# A nanobody against an SOS response-associated peptidase

The surface covered by this nanobody combined hydrophobic and acidic residues on β-strands with one face of a neighbouring helix. It belonged to an SOS response-associated peptidase family protein from Paracoccaceae.

Target sequence: MRNTRSPHWRPWLGPESRCLVPLTAFNEGSWLEPVDPGVVMFFAGIEVRGWRSVRRVRDGETEDDLFAFLTTTPSAEVAAIHEKAMPVVLTTQEEWQAWLTLPWPQAGALQRPLPDGTLRVAE

Starting nanobody: QVQLVESGGGLVQAGGSLRLSCAASGSIFSDYDMGWYRQAPGKQREVVATSPTTGIDIYADSVKGRFTISRDNDKNTVDLQMNNLKPEDTADYYCRAKQFGPHGRLRKYWGQGTQVTVSS

The predicted pose of the binder on its target:
Amino acid sequence: MRNTRSPHWRPWLGPESRCLVPLTAFNEGSWLEPVDPGVVMFFAGIEVRGWRSVRRVRDGETEDDLFAFLTTTPSAEVAAIHEKAMPVVLTTQEEWQAWLTLPWPQAGALQRPLPDGTLRVAE
Amino acid sequence: QVQLVESGGGLVQAGGSLRLSCAASGSIFSDYDMGWYRQAPGKQREVVATSPTTGIDIYADSVKGRFTISRDNDKNTVDLQMNNLKPEDTADYYCRAKQFGPHGRLRKYWGQGTQVTVSS
Repeated sequence: MRNTRSPHWRPWLGPESRCLVPLTAFNEGSWLEPVDPGVVMFFAGIEVRGWRSVRRVRDGETEDDLFAFLTTTPSAEVAAIHEKAMPVVLTTQEEWQAWLTLPWPQAGALQRPLPDGTLRVAE
Repeated sequence: QVQLVESGGGLVQAGGSLRLSCAASGSIFSDYDMGWYRQAPGKQREVVATSPTTGIDIYADSVKGRFTISRDNDKNTVDLQMNNLKPEDTADYYCRAKQFGPHGRLRKYWGQGTQVTVSS
């Protein structure tokens, strides 16, 4: 989700709906991993409770608890593989604590790409 | 299904210590992001500490340096060691297990809570 100003997302922008989803790499058409292998990464996630959807026509409407990731503009490495977005990835204790605890105006400031030079395309 | 049972709450003097324990039933404990949350009267439930499957523990600023989360995947427990307790730590403390599933699905389980009261 990129447009966090949309009224559609407003019920889930509070800290009670936030989560950190662990990852070691991610794929935007190519696999991307941290240049420094010691870096711990989490997606900035949002939990959506009671989401109603039709996953398959034969199953009809269902209600599930789901999670989604914030997205942002691409860093240089992601732009180089011709992608126009990347997931929001958090890599420091300060960012993880802020994402889990702060009101949206402060937590929303974390919706930004990783710094250029942080990622590489993996083989 | 996962069931979570907290224990170890009680009354303690400021500056004291308590150890909370959460026992999980079920065969999938190691796949869960475990956490401790608290709720003081009239306030929203807030995160205290989490132990994601990565092995990196994450703490709220208000408890960092005083509280330690630890998990034992063999015993299916997650504990919270609380030191240098302050009256503002008074709350109901809840254990939570969370699993990130395929297709963006999420499963969360909560314990019934254990009361901690810190007197001055």

Numbering runs sequentially along each chain, without an antibody scheme. The binder's CDR2 loop lay against target Pro22, Val40, Phe42 and the helix around Trp96. Its CDR3 loop covered target Cys19, Val21, Pro22, Glu47 and Asp65 through Phe67.

All structures and binding effects came from computation rather than experiment. Each candidate was built on and compared with the template, the best design up to that point.

## Candidate 1

With p.Phe100Ile and p.Gly104Tyr, engagement with the target was expected to be severely impaired. Binder Phe100 had rested on target Cys19, Val21, Pro22 and Phe67, while binder Gly104 made a backbone hydrogen bond with that same Phe67. The candidate could not be placed reliably, and the two effects could not be separated.

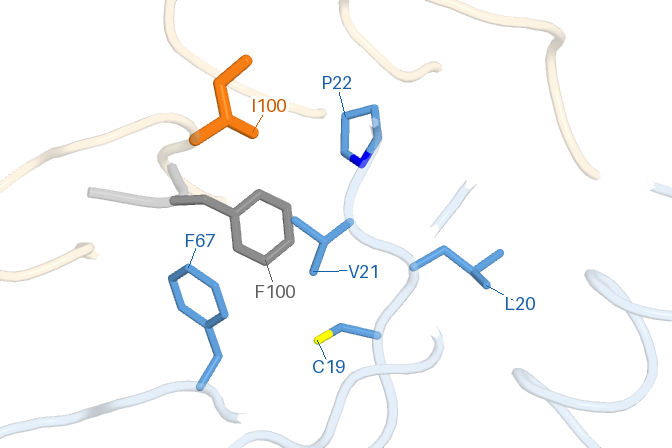
The swap p.Phe100Ile is overlaid on the template's pose, with the old side chain gray, the new one orange, and target Cys19, Val21, Pro22 and Phe67 blue. In every panel, a dashed line is a polar contact in that particular model; the text counts only contacts that most of the models share.

## Candidate 2

Together, p.Ile58Leu and p.Phe100Leu were predicted to weaken binding greatly. Binder Ile58 had touched target Phe42 and Trp96, so hydrophobic contacts in both loops were altered at once. No dependable complex emerged to show which mattered more.

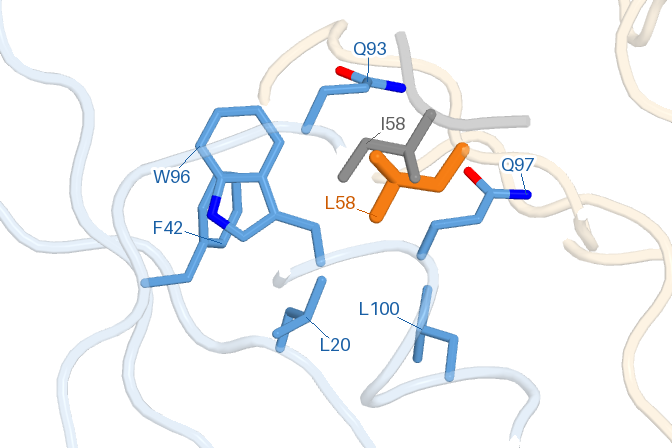
The swap p.Ile58Leu is shown with target Phe42, Trp96, Gln97 and Leu100.

## Candidate 3

For p.Tyr59His with p.Phe100Leu, the computed effect on binding was strongly unfavorable. Binder Tyr59 had bonded to target Gln97 through its backbone, which histidine could also do. Suspicion therefore fell on the recurring loss of binder Phe100, although the modelled complex was too uncertain to confirm it.

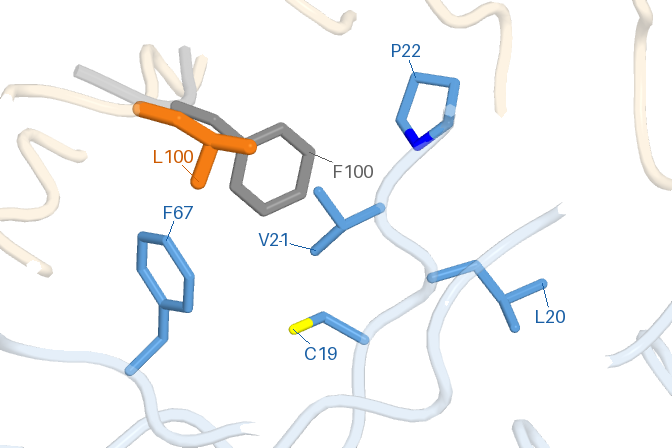
The swap p.Phe100Leu appears among target Cys19, Val21, Pro22 and Phe67.

## Candidate 4

Following p.Phe100Ile alone, predicted binding fell sharply. This single swap left the binder without a credible placement. Isoleucine is hydrophobic but smaller and branched, so the patch between target Cys19, Pro22 and Phe67 probably needed the broad, flat ring.

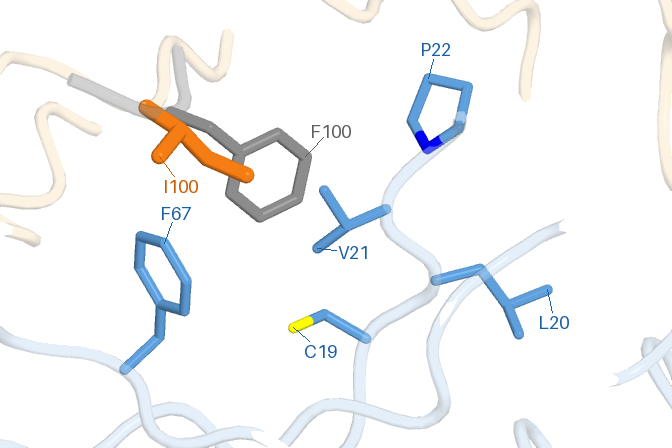
The swap p.Phe100Ile is drawn against target Cys19, Val21, Pro22 and Phe67.

## Candidate 5

Once the binder took on p.Tyr59Trp and p.Leu106Pro, its modelled engagement was badly impaired. Binder Leu106 had contacted target Glu47, Asp65 and Leu66 and paired its backbone with Asp65. Proline can disrupt such pairing, but no reliable structure distinguished this from an effect of the bulky tryptophan.

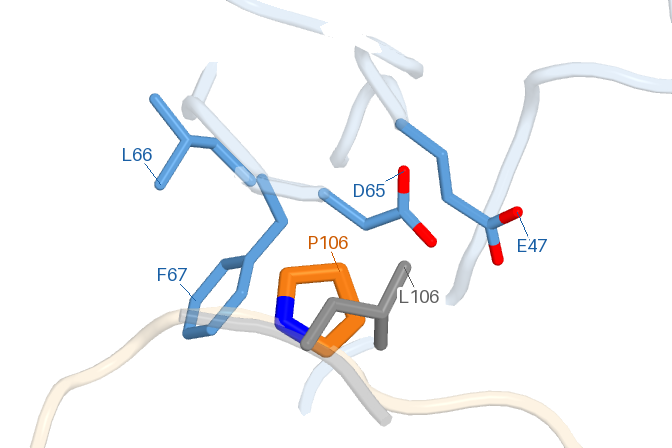
The swap p.Leu106Pro is overlaid on the template's pose beside target Glu47, Asp65 and Leu66.

## Candidate 6

By itself, p.Leu106Pro was predicted to impair binding severely. Again the binder's placement was uncertain. Proline lacks an amide hydrogen and restricts backbone geometry, either of which could have spoiled the pairing with target Asp65. The starting design remained the template.

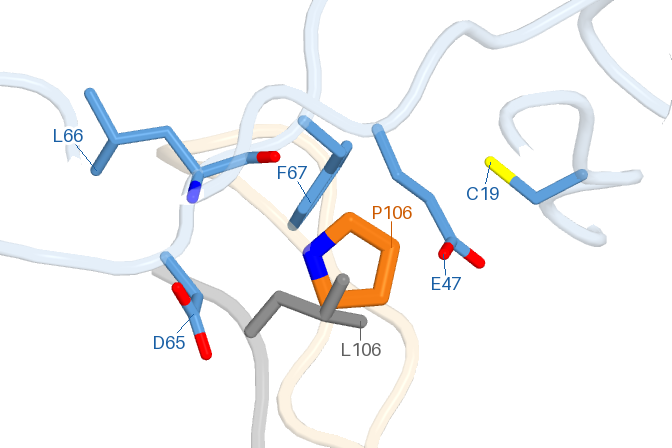
The swap p.Leu106Pro is superimposed on the template's pose near target Glu47, Asp65 and Phe67.

## Candidate 7

The computed effect of p.Asp57Ser on binding was favorable, and this candidate became the template. Serine kept the backbone hydrogen bond to target Gln93. Nearby, binder Ile58 left target Phe42 and gained Gln97 and Leu100, while binder Thr54 lost target Pro22. A small, neutral residue may have let CDR2 settle against the helix.

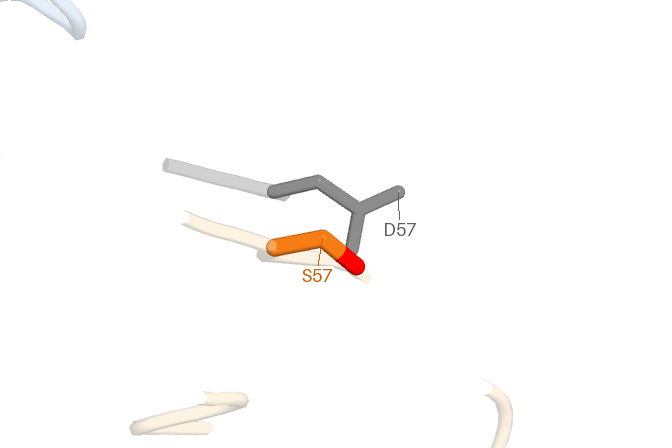
The swap p.Asp57Ser is shown with no target residue near enough to draw.

## Candidate 8

Following p.Leu106Ile and p.Lys108Ala, predicted binding was enhanced, and both were carried forward. Binder Ile106 kept the backbone bond to target Asp65 and touched Leu66, where the template's leucine had touched Phe67. Alanine gave up the lysine's salt bridges to target Glu47 and Asp65, but binder Arg96 now paired with Glu47, despite approaching target Arg49. Either the packing or the rearranged charges could have helped.

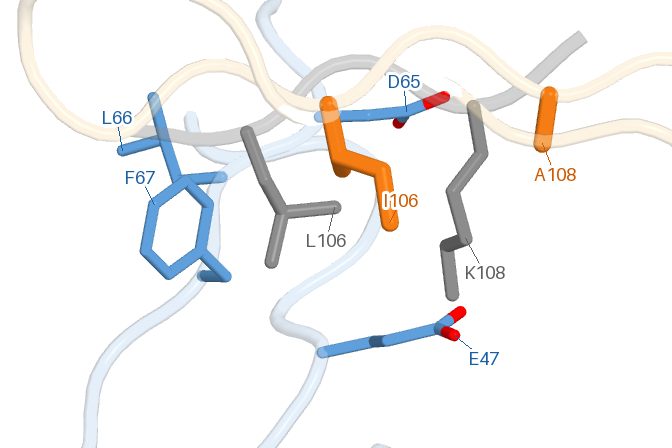
The swaps p.Leu106Ile and p.Lys108Ala appear with target Glu47, Asp65, Leu66 and Phe67.

## Candidate 9

With p.Gly101Ala and p.Gly104Met, engagement was expected to be impaired. Binder position 101 still only grazed target Phe67. Methionine kept the backbone bond there and added packing on target Phe67 and Phe69, while binder Asp61 lost a hydrogen bond to target Gln97. The contacts gave no clear explanation; perhaps the loop needed glycine's flexibility.

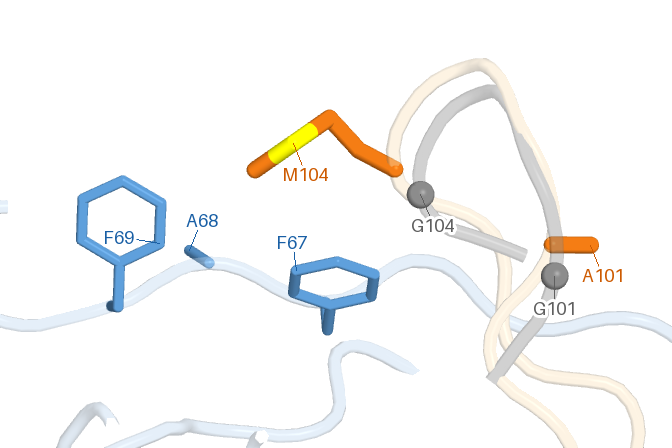
The swaps p.Gly104Met and p.Gly101Ala appear beside target Phe67, Ala68 and Phe69.

## Candidate 10

The pair p.Thr53Ile and p.Gly55Asn was predicted to improve binding, and both entered the template. Binder Thr53 had only brushed target Pro22, whereas isoleucine nestled against Pro22 and Phe42. Binder Thr54 meanwhile released target Val40 and Phe42. Binder position 55 made no lasting contact before or after, so the isoleucine was the likelier contributor, though it was never tested alone.

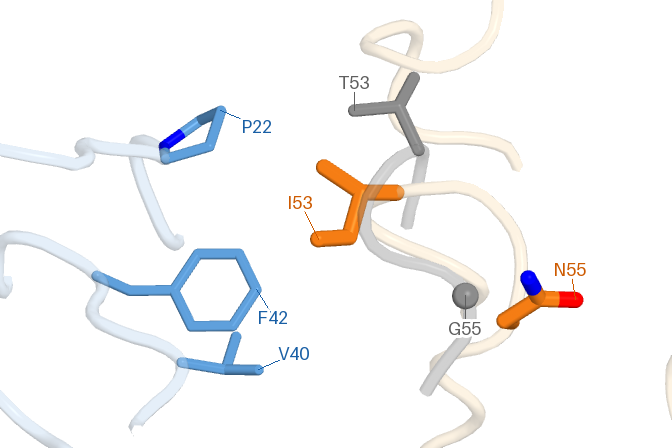
The swaps p.Thr53Ile and p.Gly55Asn are shown with target Pro22, Val40 and Phe42.

## Candidate 11

For p.Arg96Val with p.Ile106Arg, the modelled effect on binding was highly unfavorable. Valine lost the salt bridge to target Glu47, and the new arginine formed one but left target Leu66. The binder shifted, and its Phe100 lost target Cys19 and Leu20. Replacing the charge pair apparently could not compensate for lost packing.

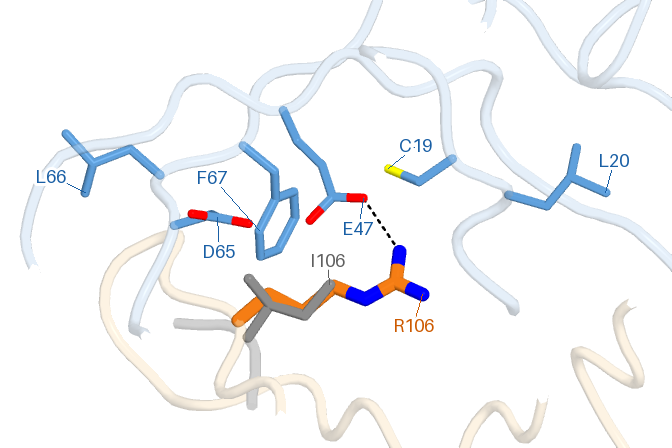
The swap p.Ile106Arg is shown with target Cys19, Leu20, Glu47 and Leu66.

## Candidate 12

After p.Lys98Asn, computed binding dropped steeply. Binder Lys98 had formed a salt bridge with target Glu47, which the shorter, neutral asparagine could not reproduce. No trustworthy arrangement remained, suggesting that this charge pair anchored CDR3.

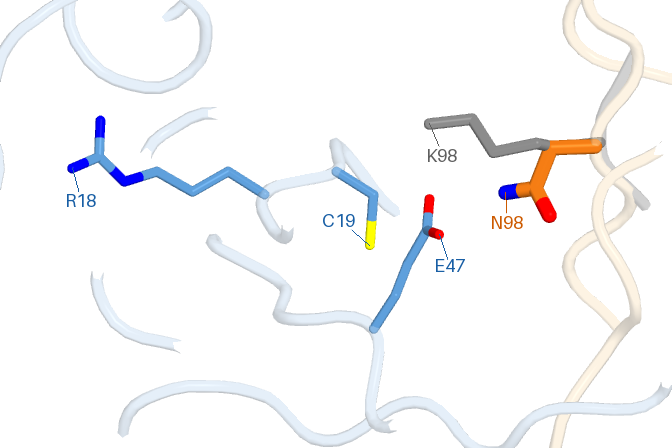
The swap p.Lys98Asn is overlaid on the template's pose near target Arg18, Cys19 and Glu47.

## Candidate 13

When the binder took on p.Ile106Arg alone, its predicted engagement was greatly impaired. Arginine kept the backbone bond, paired with target Glu47 and touched Phe67 instead of Leu66. Binder Arg96 lost its own bridge to Glu47, and binder Phe100 again lost target Cys19 and Leu20. The long, charged side chain seemed to unsettle its neighbours.

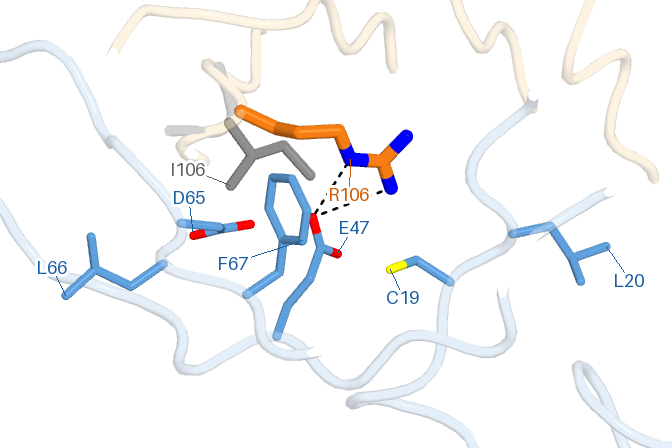
The swap p.Ile106Arg appears among target Glu47, Asp65, Leu66 and Phe67.

## Candidate 14

Combined, p.Ile56Val and p.Ser57Leu were predicted to weaken binding. Valine retained target Val40 and Trp96 and added Phe42, while leucine kept the backbone bond to target Gln93. However, binder Ile53 lost target Phe42, and binder Ile58 lost target Gln97 and Leu100. Contacts regained by binder Thr54 and Tyr59 apparently did not offset this.

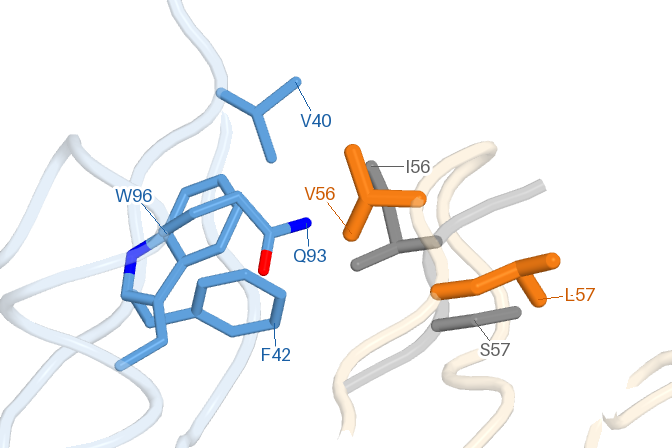
The swaps p.Ile56Val and p.Ser57Leu appear with target Val40, Phe42, Gln93 and Trp96.

## Candidate 15

The expected effect of p.Tyr59Lys with p.Arg105Lys on binding was unfavorable. Binder position 59 only skimmed target Gln97 with either residue. Binder Lys105 preserved the salt bridge to target Asp64 and also touched target Arg55. These contacts did not explain the decline.

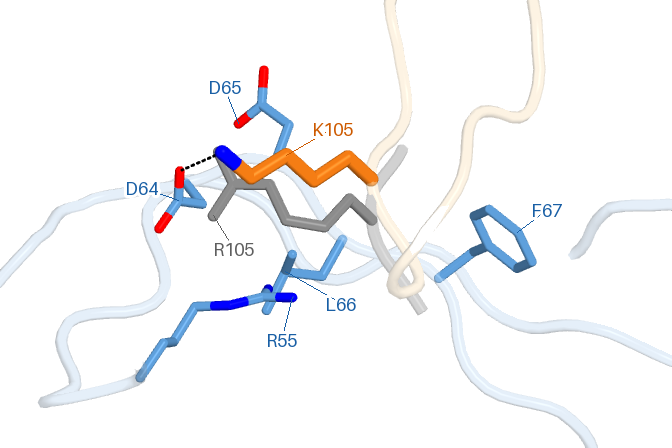
The swap p.Arg105Lys is shown near target Arg55, Asp64, Asp65 and Leu66.

## Candidate 16

Following p.Arg105Lys alone, predicted binding was essentially unaltered, and the template was retained. The bridge to target Asp64 survived. Lysine sat near the like charge of target Arg55, to which binder His103 gained a backbone hydrogen bond. This tolerance implicated p.Tyr59Lys, alone or in combination, in the previous decline.

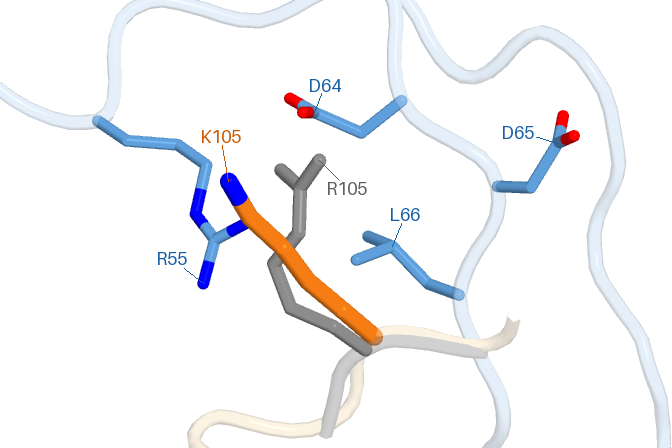
The swap p.Arg105Lys is drawn beside target Arg55 and Asp64.

## The resulting design

Candidate 10 was the best overall, with predicted binding far better than that of the start. It carried p.Thr53Ile, p.Gly55Asn, p.Asp57Ser, p.Leu106Ile and p.Lys108Ala.

Final sequence: QVQLVESGGGLVQAGGSLRLSCAASGSIFSDYDMGWYRQAPGKQREVVATSPITNISIYADSVKGRFTISRDNDKNTVDLQMNNLKPEDTADYYCRAKQFGPHGRIRAYWGQGTQVTVSS

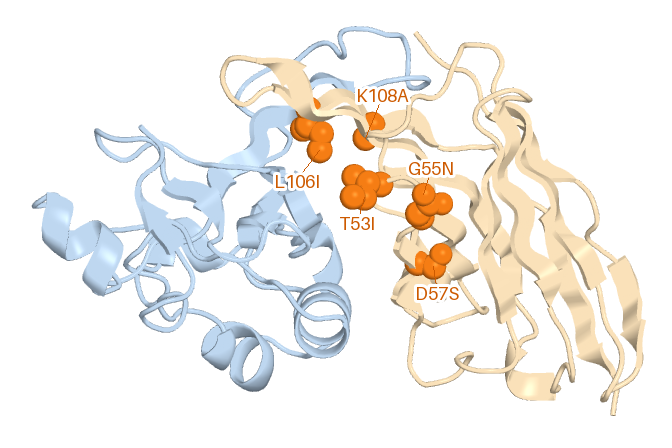
The final complex shows the target in pale blue, the binder in pale orange, and side chains changed from the start as orange spheres.

## What this target wants from a binder

In the binder's CDR3, the predictions favored an aromatic Phe100 on the hydrophobic patch around target Cys19, Pro22 and Phe67, and a positive Lys98 opposite target Glu47. Binder position 106 suited a branched hydrophobic residue whose backbone could pair with target Asp65. Either arginine or lysine served at binder position 105, facing target Asp64, while binder Lys108 was dispensable alongside Ile106.

In CDR2, the favored design had isoleucines at 53, 56 and 58, spanning target Pro22, Val40, Phe42 and the helix, with a small, neutral serine at 57.

The predictions argued against isoleucine or leucine at binder position 100, losing the charge at 98, and proline or arginine at 106. Paired swaps also counselled caution about replacing binder Gly101 and Gly104, combining Val56 with Leu57, or putting lysine at 59. New contacts were generally a poor trade when they came with a loosened hold on the central hydrophobic patch.